# Mutating an antibody Fv against a Minwuia ArsR/SmtB family transcription factor

Target, an ArsR/SmtB family transcription factor from Minwuia: MTAAEAFAALGHESRLAILQFLVECGPEGADASTMSAELSIPWTTLSHHLDHLKRTGLVRAAREGRRLVHTAEFAAVQRLSTFLLRNCCSRQTQTPSQRSEDHGPTPARAHRR

Starting Fv: VH: QVQLVQSGAEVKKPGSSVKVSCKASGGEFIFNQISWVRQAPGQGLEWMGSIALRIGNTNYAQKFQGRVTITADESTSTAYMELSSLRSEDTAVYYCARNRFARFDHWGQGTLVTVSS VL: DIQMTQSPSSVSASVGDRVTITCRASQGDPYVFNWYQQKPGKAPKLLIYAADKLQSGVPSRFSGSGSGTDFTLTISSLQPEDFATYYCQQLGYIVTFGQGTKVEIK

Structure prediction before any mutation:
Amino acid sequence: MTAAEAFAALGHESRLAILQFLVECGPEGADASTMSAELSIPWTTLSHHLDHLKRTGLVRAAREGRRLVHTAEFAAVQRLSTFLLRNCCSRQTQTPSQRSEDHGPTPARAHRR
Amino acid sequence: QVQLVQSGAEVKKPGSSVKVSCKASGGEFIFNQISWVRQAPGQGLEWMGSIALRIGNTNYAQKFQGRVTITADESTSTAYMELSSLRSEDTAVYYCARNRFARFDHWGQGTLVTVSS
Amino acid sequence: DIQMTQSPSSVSASVGDRVTITCRASQGDPYVFNWYQQKPGKAPKLLIYAADKLQSGVPSRFSGSGSGTDFTLTISSLQPEDFATYYCQQLGYIVTFGQGTKVEIK
């Protein structure tokens, strides 16, 4: 799964709402009937969105008795957030440590990170 | 605690419209689904429609399609139900109810709408 | 539209009796199934959600069971305060209530 594919899956208002709902549910998750009822999404439409989210790895399903319970893959969601923020502000860390012509013993003024 | 407070009773003439409000307090309004349910005197509960505030979806019972409009104003935490082309059969108590976690866990106090000539 | 058939329409019972109310949906699609109590002049009150889960604050003499299209509400030992009308609900993106069952104390 690429980051681009995951973000494309979330570029739909219903799929974004489904993911946010499942994040809110936490590890207990929800079955499709609960999501259909609360999000006001018809069953067949919801089923297609869940399949899409599962293919990207953002949502996982597991059988609990007769119920198919969906959960958000928190690690996958976390990776997308981290991907967007990777190297935040790194190009704004140019702080001169001292004069650029420093010749003597000078504290290491290397820019870093 | 979540509370739903509805507007007061109304008396209407046939052919007119009514707009009932439902103000929510407590909890986050955007995560609510608000449903409207009516009950004619001596009758059972009848779902009219709902609005899912997270994504703005509205759904209406087939019987009311074309006559009911459900809206919400997030800034005032208020949902509205407007029923047009009123008839005497529309005399009922109108309830709003919050649907969260797939159950109507909180209900408004009800609004009596009387349609009479 | 989904049809909900609730039975019986009314029941007359004594304090301490076991009361059973049934509800049948015309479709067993992936809808959530709930039960409500309503006393005269009051808004409905949630009793049971997701077929068999007891709402907070509801006495344990109430229980729910069923799956698919057939559901049951049971009051194990009827109390005087249980005089009310009971409604089943099938909840999805559309919502349907049963016609109600009036429980009367003998």

All structures and binding effects here are computed and would need confirming by experiment. Each chain is numbered sequentially; binder residues are marked HC (heavy chain) or LC (light chain), and unmarked residues are the target's.

## Trial 1: lysine in place of HC Arg54, phenylalanine in place of LC Leu91

The starting design, the first parent, has no reliable pose, so neither CDR residue has known contacts. The variant is predicted to bind more weakly and is dropped. It also docks uncertainly, leaving the decline unexplained.

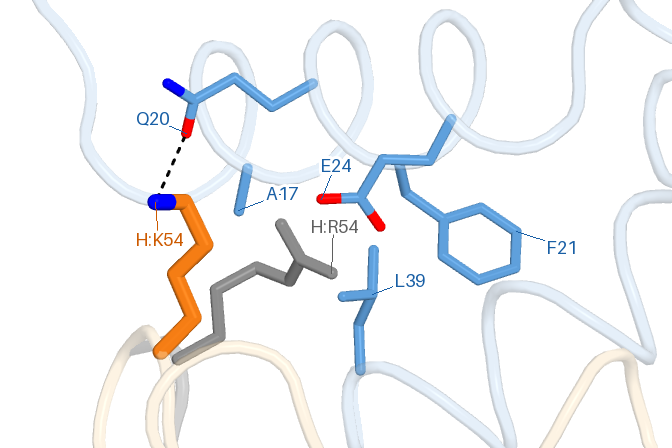
Lysine in place of HC Arg54 near Ala17, Phe21 and Glu24, with the old side chain gray, the new one orange and target residues blue. Dashes in these pictures mark polar contacts in a single prediction; the text follows the consensus of the predictions, so the two can differ.

## Trial 2: proline in place of HC Thr58, arginine in place of LC Pro30

These residues, in CDR-H2 and CDR-L1, likewise have no assignable contacts. The variant is predicted to bind much more tightly and becomes the parent.

A defined pose emerges, with LC Arg30 against Trp43 and HC Pro58 making no lasting contact. Arginine can stack on an indole ring, and proline may stiffen CDR-H2, so either could contribute.

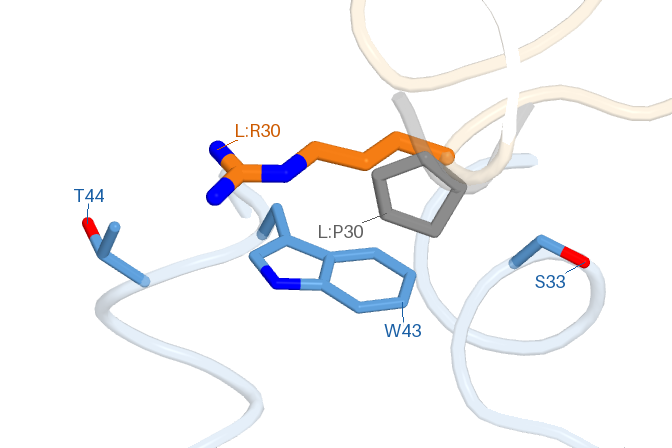
Arginine in place of LC Pro30, with Ser33, Trp43 and Thr44.

## Trial 3: tyrosine in place of HC Arg100, tryptophan in place of LC Leu91

HC Arg100 in CDR-H3 forms a salt bridge with Glu24, and LC Leu91 in CDR-L3 rests against Ala37. Predicted binding is much weaker, so the parent stays.

No dependable pose remains. Tyrosine cannot supply the positive charge, and tryptophan may crowd the helix at Ala37.

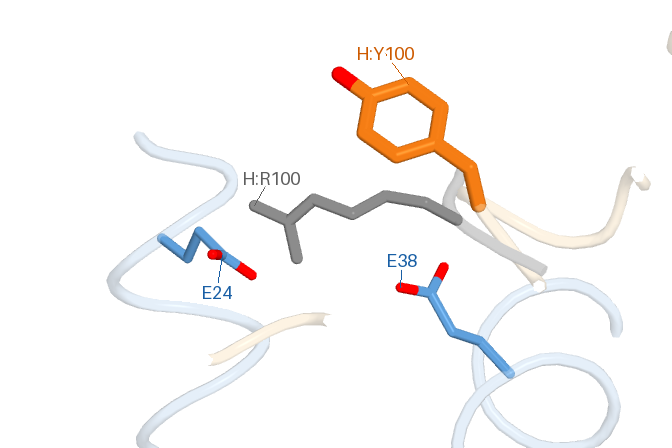
Tyrosine in place of HC Arg100, overlaid on the parent's pose with Glu24 and Glu38.

## Trial 4: aspartate in place of HC Arg100, leucine in place of LC Tyr31

HC Arg100 pairs with Glu24, while LC Tyr31 only grazes Ser33. This pair is predicted to bind far more weakly and is discarded.

The docking becomes uncertain. Aspartate would face Glu24 with a like charge, a plausible cause, though the LC mutation may share the blame.

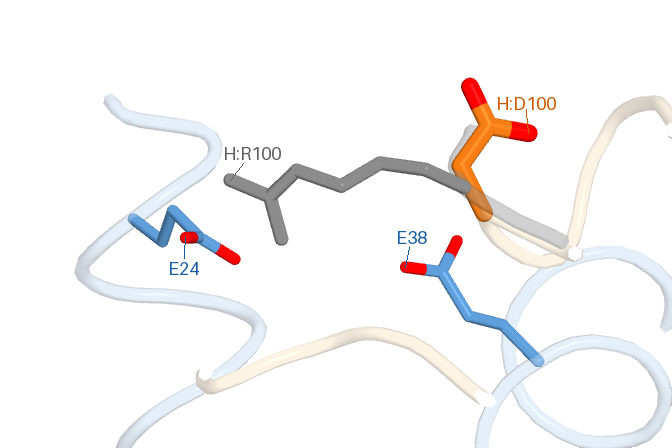
Aspartate in place of HC Arg100, overlaid on the parent's pose with Glu24 and Glu38.

## Trial 5: leucine in place of HC Asn99, glycine in place of HC Ala102

HC Asn99 hydrogen-bonds to the backbone of Ala37. HC Ala102 lies against Thr34, and its backbone bonds to Glu38. The variant is predicted to bind much more weakly, and the parent is kept.

The model finds no settled pose. Removing a polar anchor while loosening CDR-H3 may be too much for this particular parent.

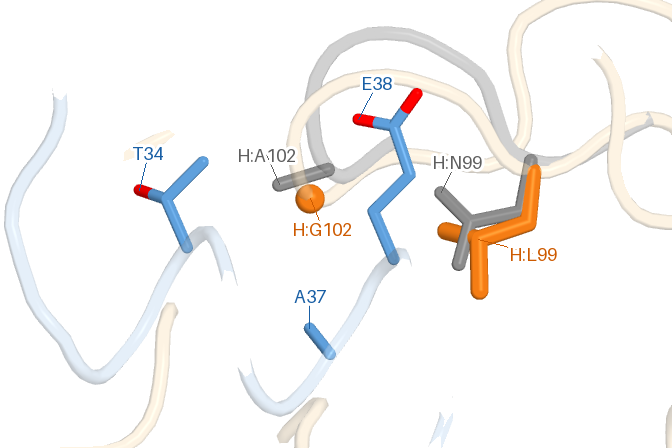
Leucine and glycine in place of HC Asn99 and HC Ala102, overlaid on the parent's pose with Thr34, Ala37 and Glu38.

## Trial 6: threonine in place of HC Ile55, leucine in place of HC Phe101 and LC Val32, phenylalanine in place of LC Tyr93

HC Ile55 contacts Ala17 and Ile41, and the HC Phe101 backbone bonds to Glu38. LC Val32 meets Ser33, while LC Tyr93 covers Ser40, Ile41 and Pro42. Predicted binding weakens sharply, and none of the mutations is kept.

The pose is no longer defined. Threonine offers less hydrophobic surface than isoleucine, but four simultaneous changes obscure the cause.

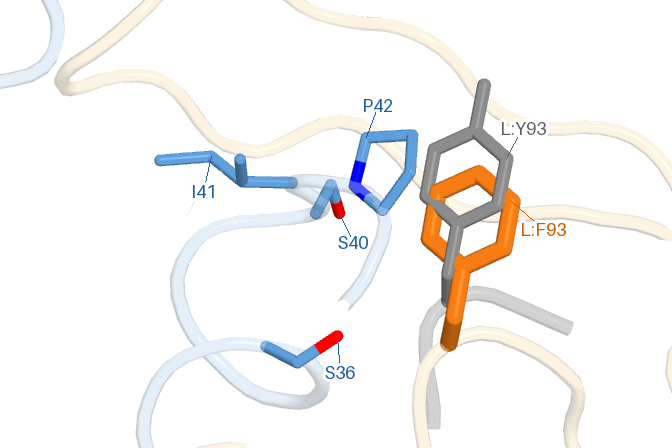
Phenylalanine in place of LC Tyr93, with Ser36, Ser40, Ile41 and Pro42.

## Trial 7: tyrosine in place of HC Phe101 and LC Leu91, proline in place of LC Arg30, asparagine in place of LC Gly92

HC Phe101 bonds to Glu38 through its backbone, LC Leu91 contacts Ala37, LC Arg30 lies on Trp43, and LC Gly92 brushes Ser36 and Ala37. The parent stands, as this variant is predicted to bind far more weakly.

It has no trustworthy pose. Proline gives up the arginine's contact with Trp43, and larger CDR-L3 side chains may not fit against the helix.

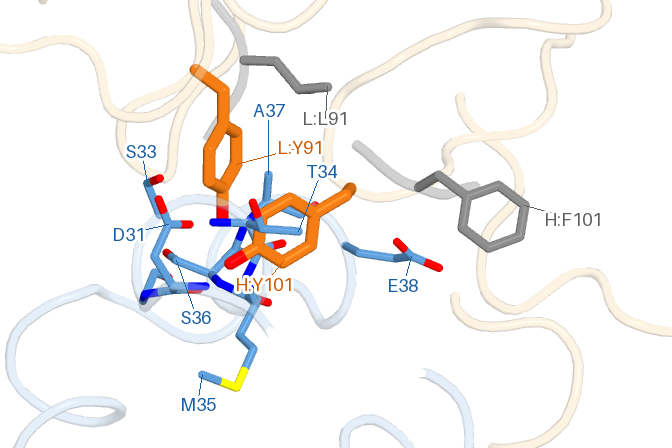
Tyrosines in place of HC Phe101 and LC Leu91, overlaid on the parent's pose with target residues Asp31 through Glu38.

## Trial 8: threonine in place of HC Asn57, leucine in place of HC Asn99

HC Asn57 in CDR-H2 has no persistent contact, and HC Asn99 bonds to the Ala37 backbone. The variant is predicted to bind more tightly and takes over as parent.

HC Leu99 packs against Glu38, while HC Thr57 makes no stable contact. HC Gln33 trades its bond to Ser40 for one to the Glu38 backbone. HC Ala52 loses its packing with Leu39, and HC Arg100 its bridge to Glu24.

Leucine may suit the nonpolar stem of Glu38. Since it also appears in trial 5, its effect seems to depend on the accompanying mutation.

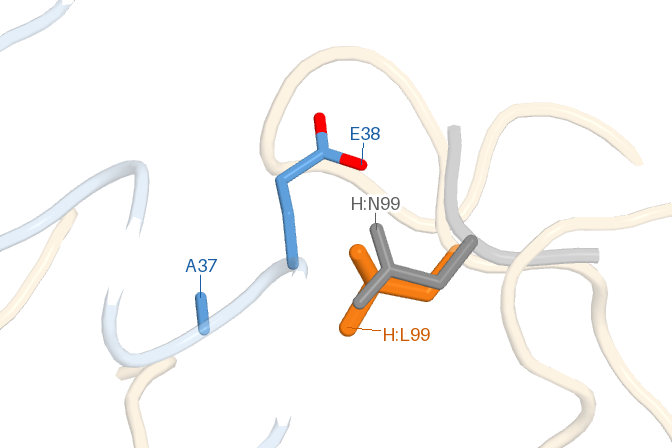
Leucine in place of HC Asn99, with Ala37 and Glu38.

## Trial 9: tyrosine in place of HC Arg54, asparagine in place of HC Phe101, phenylalanine in place of LC Tyr31, glycine in place of LC Tyr93

HC Arg54 contacts Ala17 and forms a salt bridge with Glu24. HC Phe101 and LC Tyr93 keep their contacts from trial 6, and LC Tyr31 skims Ser33. Much weaker binding is predicted, and the set is dropped.

HC Tyr54 packs against Ala17, Gln20, Phe21 and Leu39 and hydrogen-bonds to Glu24. HC Asn101 retains the backbone bond to Glu38, and LC Phe31 still skims Ser33. The LC Gly93 backbone bonds to Ser36, and HC Ser50 gains a bond to Ser40. These additions apparently cannot repay the lost charge pair and the lost ring over Ser40 to Pro42.

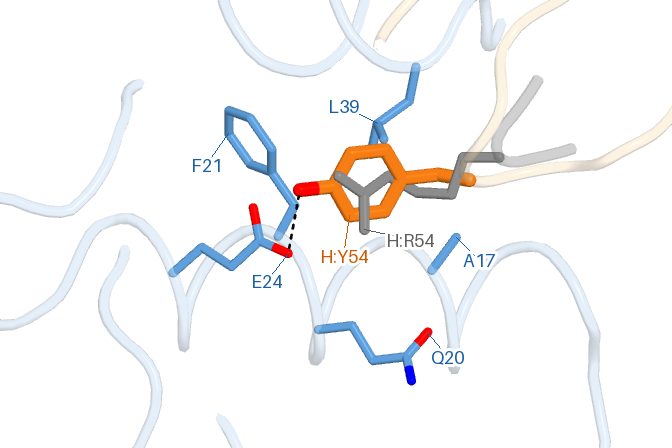
Tyrosine in place of HC Arg54, with Ala17, Gln20, Phe21, Glu24 and Leu39.

## Trial 10: alanine in place of HC Gln33, serine in place of HC Ala52, glycine in place of HC Ala102, threonine in place of LC Ile94

HC Gln33 bonds to the backbones of Ala37 and Glu38, and HC Ala52 lightly touches Leu39 and Ser40. The HC Ala102 backbone bonds to Glu38, while LC Ile94 has no regular partner. Predicted to bind more tightly, this variant is the new parent.

HC Ala33 packs against Glu38, and HC Ser52 bonds to the Glu38 backbone and contacts Leu39. HC Gly102 only brushes Thr34 and Glu38, LC Thr94 remains unengaged, and LC Val32 leaves Ser33. Serine may take over the glutamine's bonding role with less bulk, though no mutation is isolated.

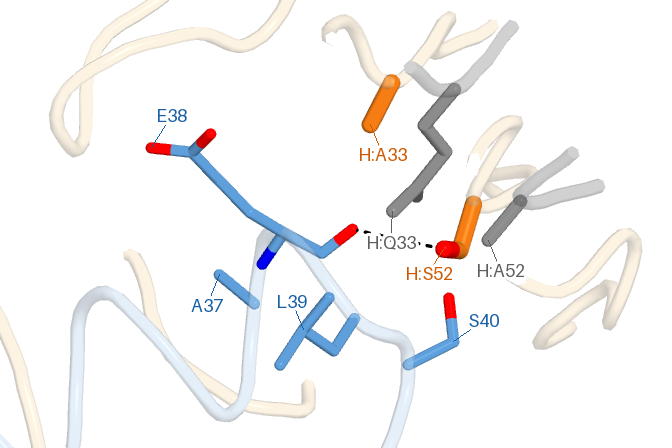
Alanine and serine in place of HC Gln33 and HC Ala52, with Ala37, Glu38, Leu39 and Ser40.

## Trial 11: isoleucine in place of HC Phe31, leucine in place of LC Phe33

HC Phe31 in CDR-H1 leans on Glu24, and LC Phe33 has no steady partner. Predicted binding is about unchanged, and the parent is retained.

HC Ile31 just reaches Glu24 and Glu38, while LC Leu33 makes no lasting contact. Neither ring appears essential.

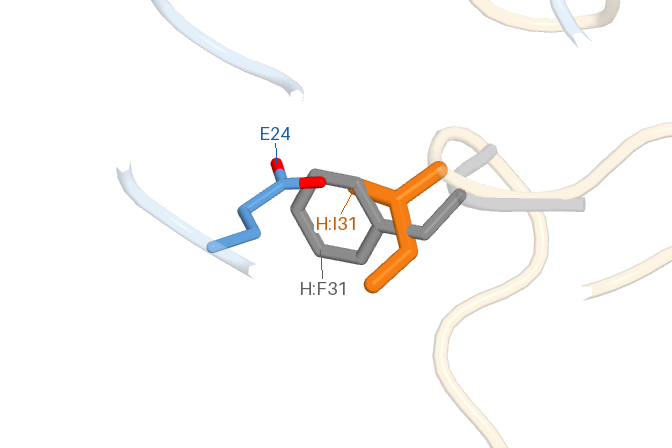
Isoleucine in place of HC Phe31, with Glu24.

## Trial 12: arginine in place of HC Ile30, tyrosine in place of HC Asn32

Neither CDR-H1 residue consistently touches the target. The variant is predicted to bind more tightly, and both mutations carry forward.

HC Arg30 has no stable contact, and HC Tyr32 only grazes Glu38. HC Thr57 now packs against Ser40, while LC Lys53 comes near the like-charged Arg67. The new side chains' contacts explain little, so the benefit may come indirectly through loop shape.

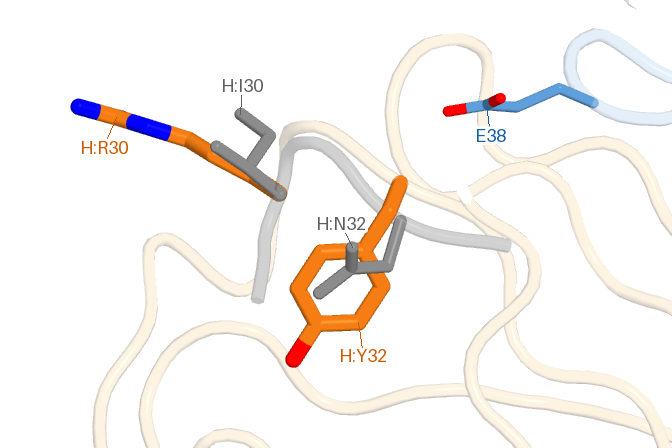
Arginine and tyrosine in place of HC Ile30 and HC Asn32, with Glu38.

## Trial 13: asparagine in place of HC Ile55, serine in place of LC Leu91

HC Ile55 sits against Ala17 and Ile41, and LC Leu91 against Ala37. The pair is predicted to bind much more weakly and is set aside.

HC Asn55 bonds to the Leu39 backbone, and LC Ser91 scarcely reaches Ser33 and Ala37. HC Arg54 gains contact with Phe21, but HC Leu99 and HC Arg100 both lose their hold on Glu38. Polar side chains probably serve these nonpolar patches poorly.

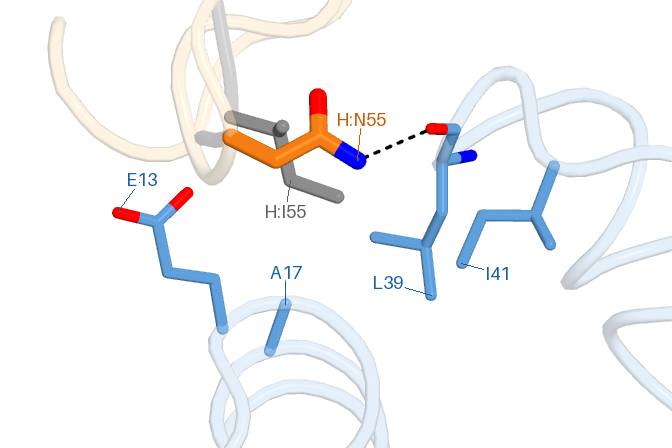
Asparagine in place of HC Ile55, with Glu13, Ala17, Leu39 and Ile41.

## Trial 14: leucine in place of HC Ser52, asparagine in place of LC Leu91

HC Ser52 bonds to the Glu38 backbone and touches Leu39, while LC Leu91 contacts Ala37. The prediction is for far weaker binding, leaving the parent in place.

No reliable pose results. Leucine lacks serine's hydroxyl and may be too large, while asparagine puts a polar group against Ala37.

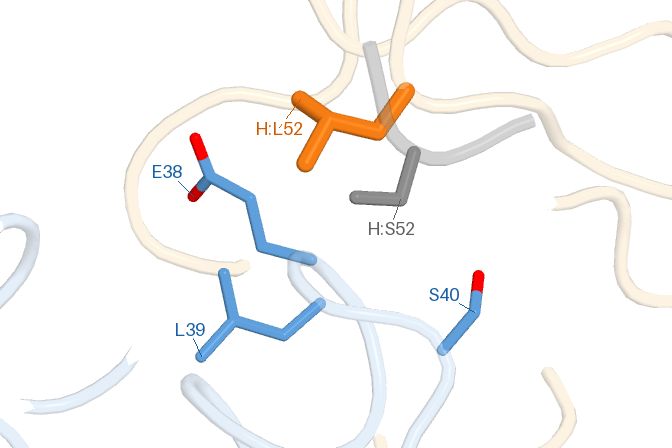
Leucine in place of HC Ser52, with Glu38, Leu39 and Ser40.

## Trial 15: asparagine in place of HC Thr57, proline in place of HC Phe101

HC Thr57 packs against Ser40 and bonds to it through its backbone. HC Phe101 now contacts Phe21 and Cys25, besides its backbone bond to Glu38. This variant is predicted to bind much more weakly and is not kept.

HC Asn57 only brushes Ser40, as HC Pro101 does Thr34 and Glu38. HC Ile55 gains contact with Leu39, but HC Arg100 loses its bridge to Glu24. Proline has neither an aromatic ring nor a backbone NH, which likely contributes.

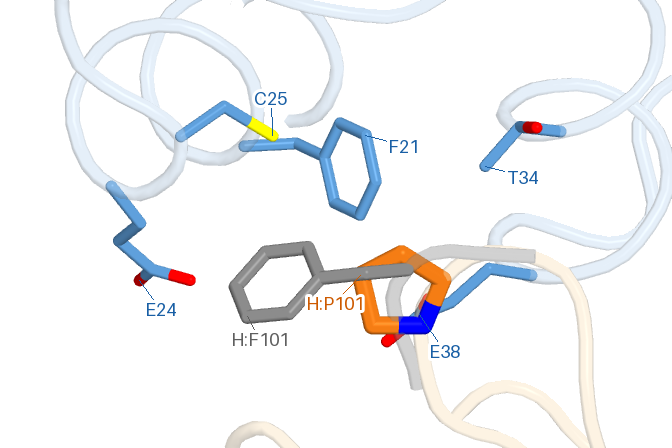
Proline in place of HC Phe101, with Phe21, Glu24, Cys25, Thr34 and Glu38.

## Trial 16: isoleucine in place of HC Arg100, asparagine in place of HC Gly102

HC Arg100 forms salt bridges with both Glu24 and Glu38, and HC Gly102 lightly touches Thr34 and Glu38. Predicted binding is far weaker, so the parent remains.

The pose becomes uncertain. Isoleucine cannot pair with either glutamate, and asparagine may crowd the loop.

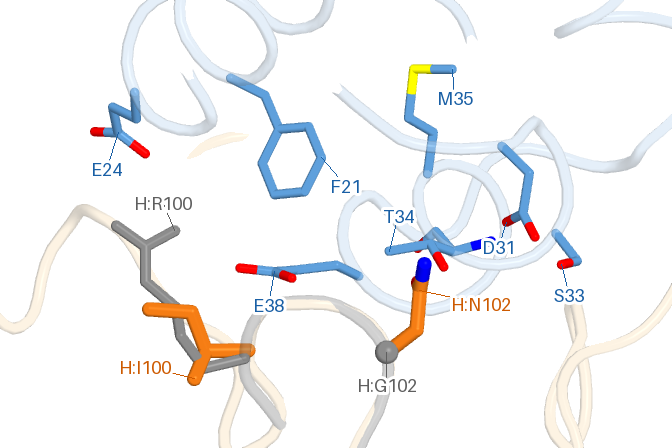
Isoleucine and asparagine in place of HC Arg100 and HC Gly102, overlaid on the parent's pose with Glu24, Thr34 and Glu38.

## The final design and what the target wants

The best design comes from trial 12 and includes the mutations of trials 2, 8 and 10. It has a confidently modelled interface and is predicted to bind much more tightly than the start.

Final Fv: VH: QVQLVQSGAEVKKPGSSVKVSCKASGGEFRFYAISWVRQAPGQGLEWMGSISLRIGTPNYAQKFQGRVTITADESTSTAYMELSSLRSEDTAVYYCARLRFGRFDHWGQGTLVTVSS VL: DIQMTQSPSSVSASVGDRVTITCRASQGDRYVFNWYQQKPGKAPKLLIYAADKLQSGVPSRFSGSGSGTDFTLTISSLQPEDFATYYCQQLGYTVTFGQGTKVEIK

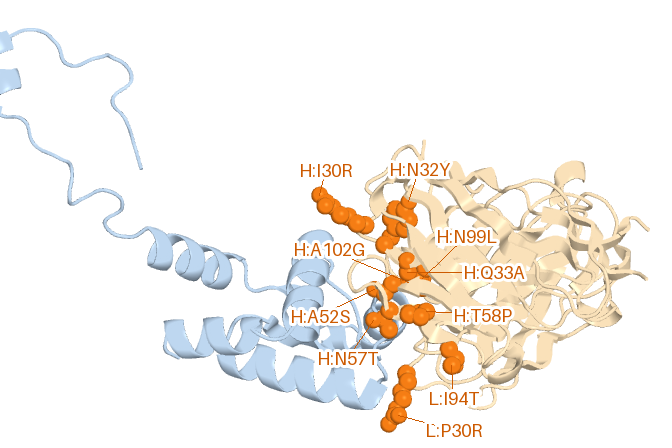
The final complex, with the target pale blue, the binder pale orange and side chains that differ from the start as orange spheres.

The predictions favor positive charge facing the target's glutamates: HC Arg54 at Glu24, and HC Arg100 at Glu24 and Glu38. Around Glu38 they favor small HC Ala33, nonpolar HC Leu99, and hydrogen bonds from HC Ser52 and the HC Phe101 backbone.

They also favor hydrophobic side chains on nonpolar patches: HC Ile55 on Ala17 and Ile41, HC Phe101 on Phe21 and Cys25, and LC Leu91 on Ala37. LC Tyr93 covers the Ser40 to Pro42 loop, with HC Thr57 at Ser40 and LC Arg30 on Trp43.

The predictions disfavor neutral or acidic residues at HC 100, polar ones at HC 55, bulk at HC 52, proline at HC 101, and aromatic or polar replacements at LC 91. Every trial combines mutations, so these preferences for single positions remain inferences.